Swapping side chains on a minibinder for hemerythrin

The target is a hemerythrin from Thermodesulfobacteriota, possibly one domain of the full protein. Its site is a helical surface where nonpolar and aromatic side chains lie among charged ones.

Target sequence: MPLIQWNASFNIHIDMIDKQHHLLVKLINELYDALIDGKDREVLGKKIDQLGIYATMHFAREEHYFDILGYPLAEPHKKEHTAFEKQILQFEKDFSSGKKDLTMDIMRFLSTWLVKHIKGSDKKYGPFLRERGVA

Starting 71-residue minibinder: QRELFDEEYEQKARKRFLRRRRRLRKRGKSPASTIESLISAFQFFRENADDDDDEDFIAFLRFAIRLLARQ

Structure prediction before any mutation:
Amino acid sequence: MPLIQWNASFNIHIDMIDKQHHLLVKLINELYDALIDGKDREVLGKKIDQLGIYATMHFAREEHYFDILGYPLAEPHKKEHTAFEKQILQFEKDFSSGKKDLTMDIMRFLSTWLVKHIKGSDKKYGPFLRERGVA
Amino acid sequence: QRELFDEEYEQKARKRFLRRRRRLRKRGKSPASTIESLISAFQFFRENADDDDDEDFIAFLRFAIRLLARQ
Repeated sequence: MPLIQWNASFNIHIDMIDKQHHLLVKLINELYDALIDGKDREVLGKKIDQLGIYATMHFAREEHYFDILGYPLAEPHKKEHTAFEKQILQFEKDFSSGKKDLTMDIMRFLSTWLVKHIKGSDKKYGPFLRERGVA
Repeated sequence: QRELFDEEYEQKARKRFLRRRRRLRKRGKSPASTIESLISAFQFFRENADDDDDEDFIAFLRFAIRLLARQ
């Protein structure tokens, strides 16, 4: 059973963003599965890199829309992105030092954070972007 | 106009990527090389592309090319 079960309630109804949210959830689920399956460090390292780069590009896309369209809640939203990225950095640091048990706690935090972020903060910007032509 | 929009996005993504790598370096860990990280991400983007025109995959390719071109 996946750590995060995707369903229609995740959709904010902007096609590109909904796909990106789905793939972020997929990356977290794959990393979690690799951890519980005891995959070696090479496999785990690749998945951590994929998550870091994909999240980087995803948050940059959202924040670019906020900047060019003047989204009123951009600043608190960007702070949420920064908080998530700090946890990914901590995860990468702990992984490099060989702390397996701590990485499971980080996975639970990241999954809970992502679900709350998508269903909360991201849903708030959906109507704003759609009214301004982003589909 | 779309090309200018995409370039501004790509510039922001590059700055964010480089900030992340700088923070990893300051914490005393050498991050994977830029090329190694991009290879890992390419595998994920390719496996999840809907087709050759997948917008996410094309955006990644542009990001990667421009990041390497500034080396």

Every structure and binding outcome here is a computed prediction, with no assay behind it. Swaps always refer to the binder, and target residues are marked as such. Each variant is made from, and compared with, the best design so far, called the template.

What follows from combining N48R, D54Q, E55D and F60L? A large predicted loss. In helix 2, Asn48 hydrogen-bonds to target Lys26, whereas arginine brings like charges together there, despite a salt bridge to target Glu30. Gln54 gives up a salt bridge to target Lys19, Asp55 leaves target Met16, and Leu60 still meets target Met57. The binder shifts, and no single swap can be blamed.

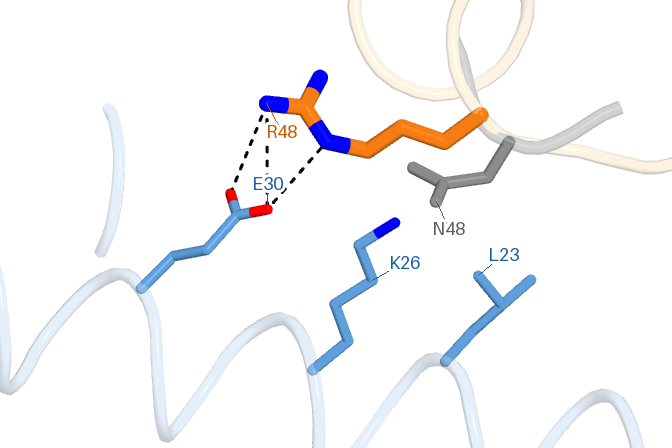
N48R with target Leu23, Lys26 and Glu30; in close-ups the old side chain is gray, the new one orange and the target's residues blue. Dashes in these pictures mark polar contacts in a single prediction; the discussion ignores those that don't recur across predictions.

How does L38M in helix 2 fare? It brings a large predicted loss. Methionine rests against target Ile53, which leucine only grazes, but the binder moves and its Phe5 leaves target His64, Tyr65 and Ile68. The local contact may come at the expense of the overall fit.

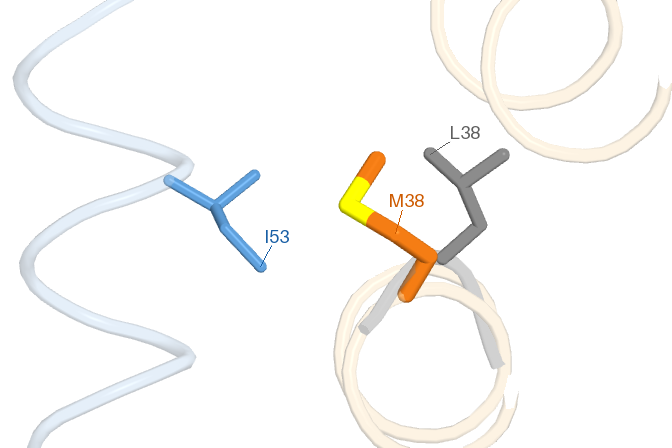
L38M with target Ile53.

What does Y9D do in helix 1? The predicted loss is large, and no reliable binding arrangement emerges. Tyr9 lies against target Ala60, Arg61 and His64 and hydrogen-bonds to the backbone of target Met57. Short, charged aspartate probably cannot supply that surface or reach.

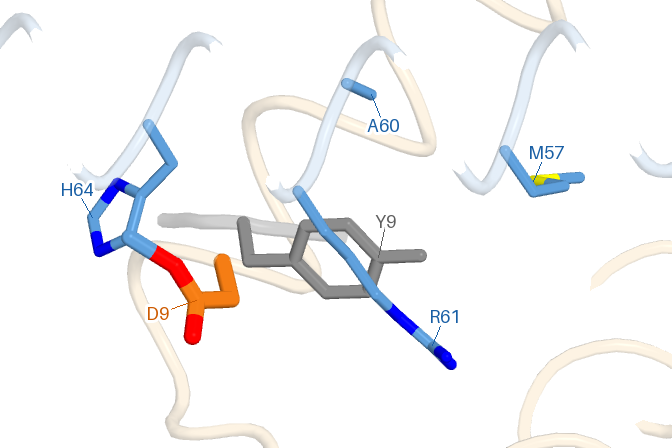
Y9D with target Met57, Ala60, Arg61 and His64.

And S40N in helix 2? This gives a large predicted loss. Asparagine keeps the backbone hydrogen bond to target Gln50 and adds contact with target Lys46. Elsewhere, binder Phe17 leaves target Ile53 while binder Leu38 reaches it. These exchanges do not explain the size of the drop.

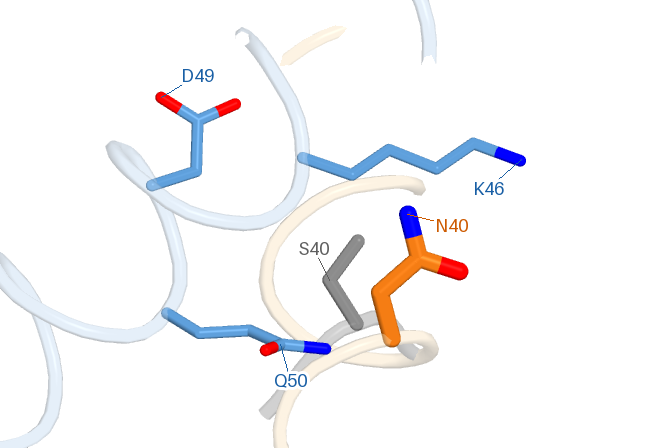
S40N with target Lys46, Asp49 and Gln50.

What happens with F45I, also in helix 2? A predicted loss results. Phe45 spans target Tyr54 and Met57, while isoleucine reaches only the tyrosine. The smaller, branched side chain seems to cover this nonpolar patch less well.

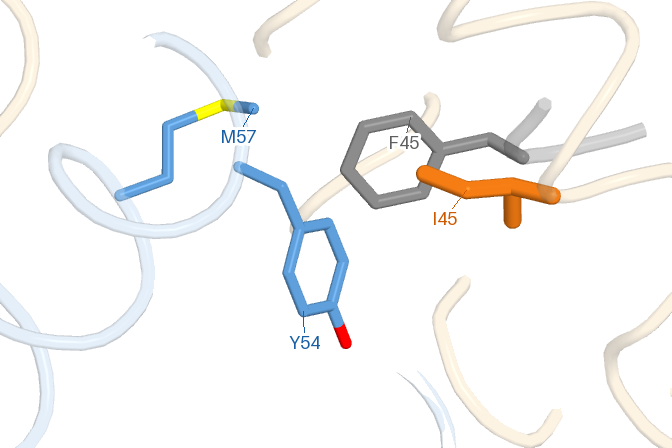
F45I with target Tyr54 and Met57.

What about F45E at the same position? Here the predicted loss is large, and the binder cannot be placed with confidence. Glutamate would put a charge where the ring meets target Tyr54 and Met57, probably a costlier change than shrinking the side chain.

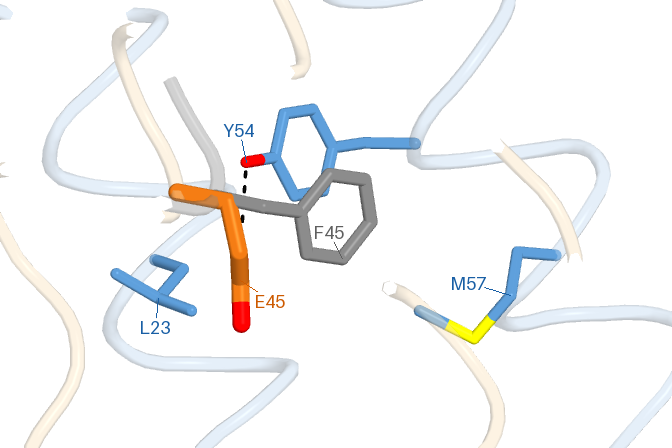
F45E with target Leu23, Tyr54 and Met57.

How do E8D, Y9I, L24K and N48D fare together? They produce a large predicted loss, with no dependable model of the complex. In the template, Glu8 and Tyr9 flank target His64, Leu24 meets target Leu89 and Glu92, and Asn48 bonds to target Lys26. Losing the tyrosine is a plausible cause, though it is not isolated here.

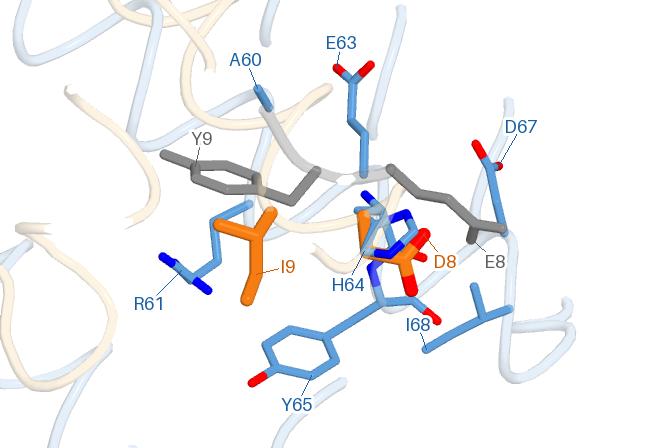
Y9I and E8D laid onto the earlier design's pose, with target Ala60, Arg61, Glu63, His64, Tyr65, Asp67 and Ile68.

What is the effect of F44H in helix 2? It is a predicted loss. Phe44 nestles among target Leu23, Leu27, Gln50 and Tyr54, but histidine finds no lasting partner and the binder shifts. Its smaller, more polar ring apparently suits this mostly nonpolar spot less well.

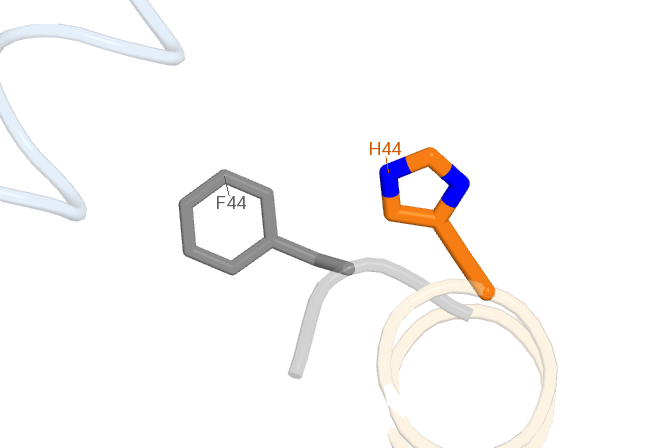
F44H, with the old binder laid onto the new pose and no target residue close enough to draw.

Where do R27T, K29Y, F44E and D56W lead? To a large predicted loss. Thr27 touches target Lys93 and Tyr29 hydrogen-bonds to target Asp49, but Glu44 loses all the ring's contacts. In helix 3, Trp56 trades hydrogen bonds with target Gln20 and Tyr54 for contact with target Met16 and Lys19. The binder shifts, and any of the swaps may contribute.

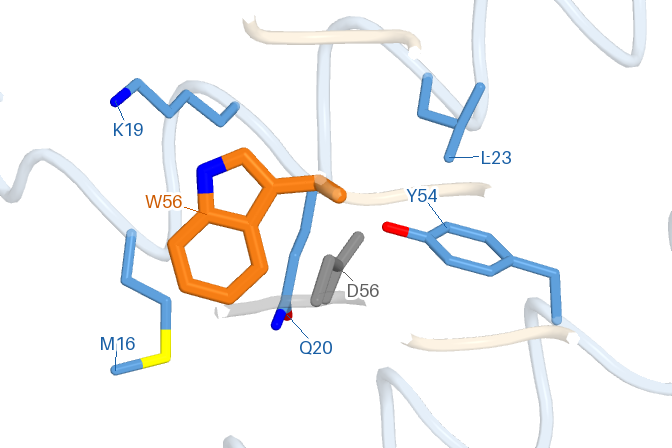
D56W with target Met16, Lys19, Gln20, Leu23 and Tyr54.

What comes of E8Y in helix 1? The model predicts a large loss and finds no convincing placement. Glu8 rests against target His64, and a bulky ring might disturb that fit, but there are no reliable new contacts to show why.

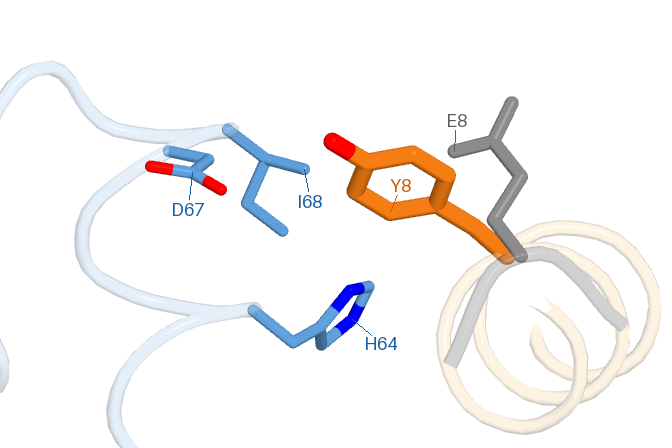
E8Y with target His64, Asp67 and Ile68.

How does A41L in helix 2 compare? It gives a predicted gain and becomes the template. Alanine touches only target Ile53, while leucine also reaches target Gln50 and Tyr54, probably filling space with nonpolar surface. Binder Arg20 and Arg27 gain salt bridges to target Asp49 and Glu92, respectively, although binder Ser40 loses its backbone hydrogen bond.

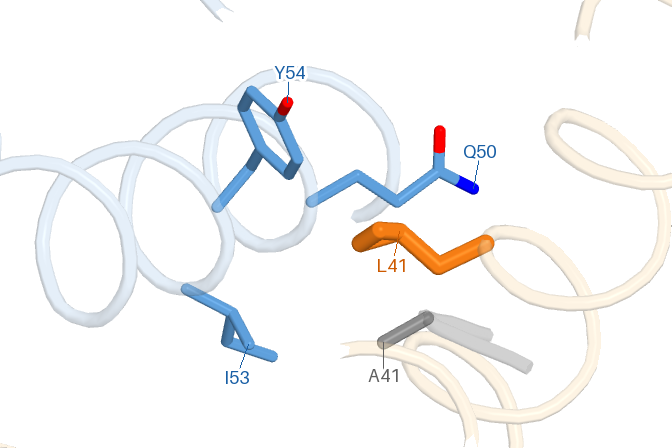
A41L with target Gln50, Ile53 and Tyr54.

What do E8Y, R20Q, R27A and F57K do together? They amount to a predicted loss. Gln20 and Ala27 forfeit both of those salt bridges, a likely cost, though Gln20 hydrogen-bonds to target Thr56. Lys57 keeps contact with target Tyr54 and Met57. Tyr8 now lies against target His64, Asp67 and Ile68, so a ring can fit there in this setting.

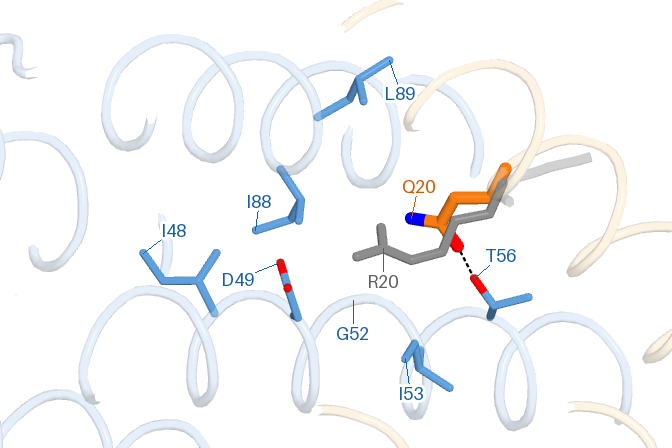
R20Q with target Ile48, Asp49, Gly52, Ile53, Thr56, Ile88 and Leu89.

What about F5H, Y9R, K12R and D52A? The set brings a large predicted loss. His5 lets go of target His64 and Ile68, and Arg9 replaces the tyrosine's contacts with a positive charge near target Arg61. Arg12 keeps the salt bridge to target Asp67 but not the hydrogen bond to target His64. Position 52 stays peripheral. Repulsion and lost ring contacts could both contribute.

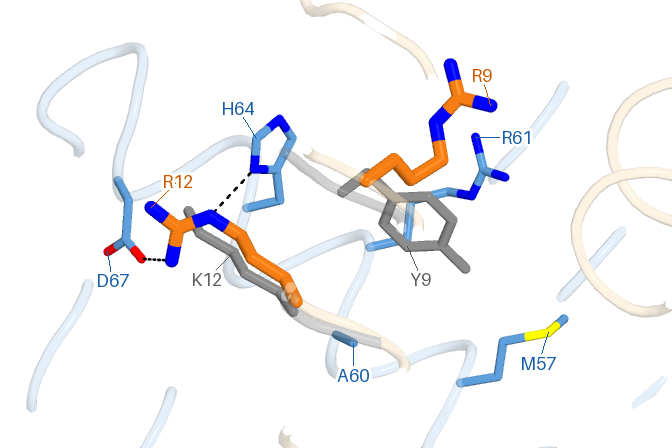
Y9R and K12R with target Met57, Ala60, Arg61, His64 and Asp67.

How does F57D in helix 3 turn out? As a predicted loss. Phe57 lies against target Tyr54 and Met57, and aspartate still touches the methionine while hydrogen-bonding to the tyrosine. As with lysine here, the polar bond may not repay the lost ring.

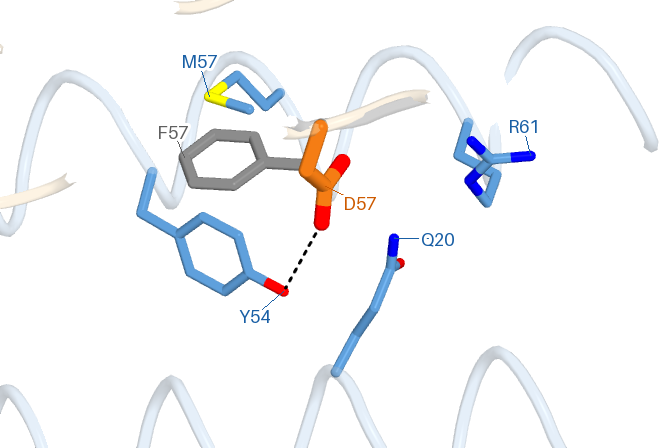
F57D with target Gln20, Tyr54, Met57 and Arg61.

What does E36W in helix 2 change? It yields a predicted loss. Both side chains merely brush target Lys46, so the contacts offer no clear explanation.

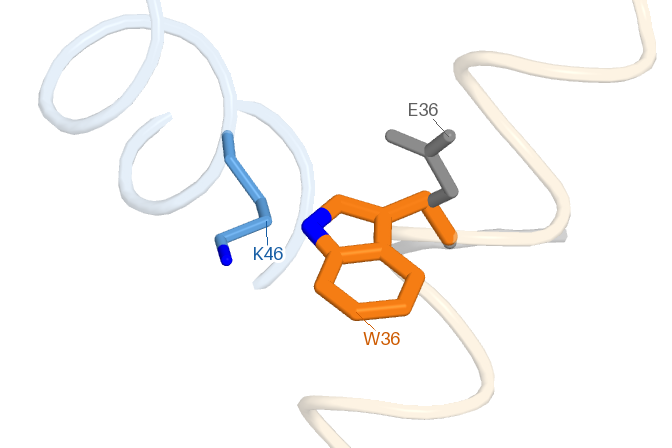
E36W with target Lys46.

What results from F5V, K12R, L38A and L41N? A large loss is predicted, with no trustworthy arrangement of the chains. In the template, Phe5 and Lys12 engage target His64, while Leu38 and Leu41 cover target Ile53. Removing nonpolar surface in both regions at once probably matters, though the effects cannot be separated.

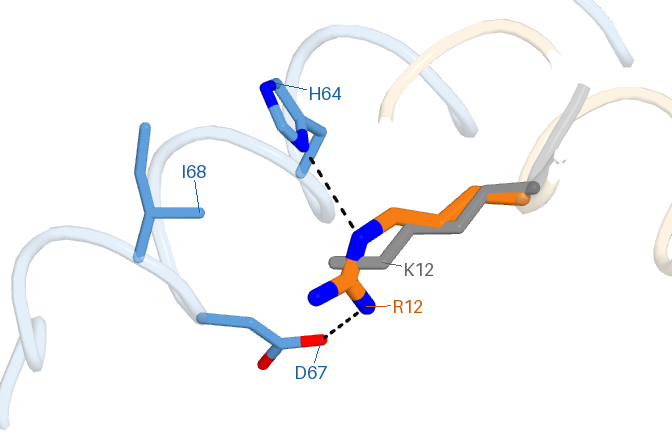
K12R with target His64, Asp67 and Ile68.

How do R23T, F45M, D50T and D53Q fare? They give a predicted gain, and all are carried into the template. Thr23 keeps contact with target Leu89, and Met45 keeps target Leu23 but leaves target Tyr54. In the loop, Thr50 remains free and Gln53 skims target Lys19. The binder shifts, its Arg20 trading a salt bridge for contact with target Ile53 and Thr56. The new fit may explain the gain, but no single swap earns the credit.

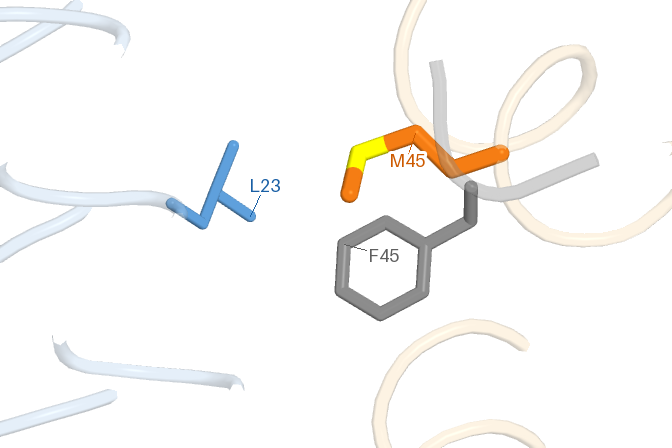
F45M with target Leu23, the old binder laid onto the new pose.

What happens with E3R, Y9F, A13D and R27Y? The predicted loss is large, and the binder moves. Phe9 lacks the hydroxyl, loses the bond to the backbone of target Met57 and touches only target His64. Tyr27 gives up a salt bridge to target Glu92 and a hydrogen bond to the backbone of target Leu89. Positions 3 and 13 make little or no contact either way, so those lost polar links are the likelier causes.

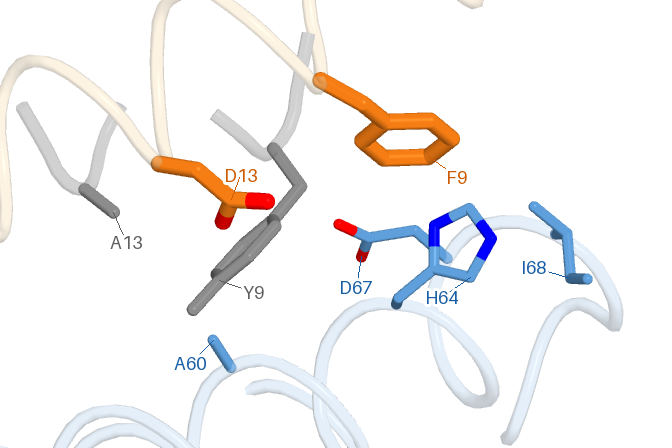
Y9F and A13D with target Ala60, His64, Asp67 and Ile68, the old binder laid onto the new pose.

And E8N, K29L, T34Y and S37T? Together they cause a large predicted loss. Leu29 cannot keep lysine's salt bridges to target Asp49 and Glu92, and Thr37 loses serine's hydrogen bond to target Lys46, both plausible costs. As the binder shifts, Tyr34 meets target Ile53 and Thr37 takes over its predecessor Thr34's contacts with target Asp49 and Gln50. Position 8 stays marginal.

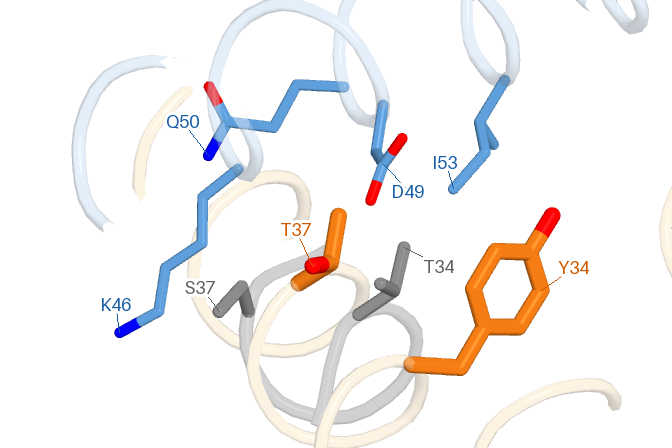
S37T and T34Y with target Lys46, Asp49, Gln50 and Ile53, the old binder laid onto the new pose.

The best design overall carries R23T, A41L, F45M, D50T and D53Q. It shows a large predicted gain over the start, with a confidently modelled interface.

Final sequence: QRELFDEEYEQKARKRFLRRRRTLRKRGKSPASTIESLISLFQFMRENATDDQDEDFIAFLRFAIRLLARQ

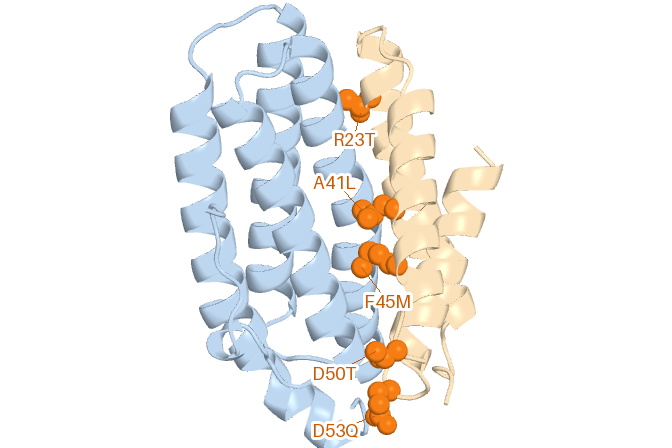
The whole final complex, with the target pale blue, the binder pale orange and side chains that differ from the start as orange spheres.

The predictions favor a binder that keeps Tyr9 against target Ala60, Arg61 and His64, bonded to the backbone of target Met57, with Phe5 nearby on target Ile68. They favor nonpolar cover for target Leu23, Ile53, Tyr54 and Met57, supplied in the final model by binder Phe17, Leu38, Phe42, Met45, Phe60, Leu67 and Leu68. Leucine at binder position 41 and phenylalanine at 44 each beat the alternative tested singly, although neither keeps steady contact in the final arrangement.

Around this core, the favored design pairs positive side chains with the target's acids: Lys12 with Asp67, Arg16 with Glu63 and Glu85, Arg27 with Glu92, and Lys29 with Asp49 and Glu92. The predictions argue against replacing the binder's interface rings with charged or more polar side chains and, less firmly, against placing positive charge beside target Lys26 or Arg61.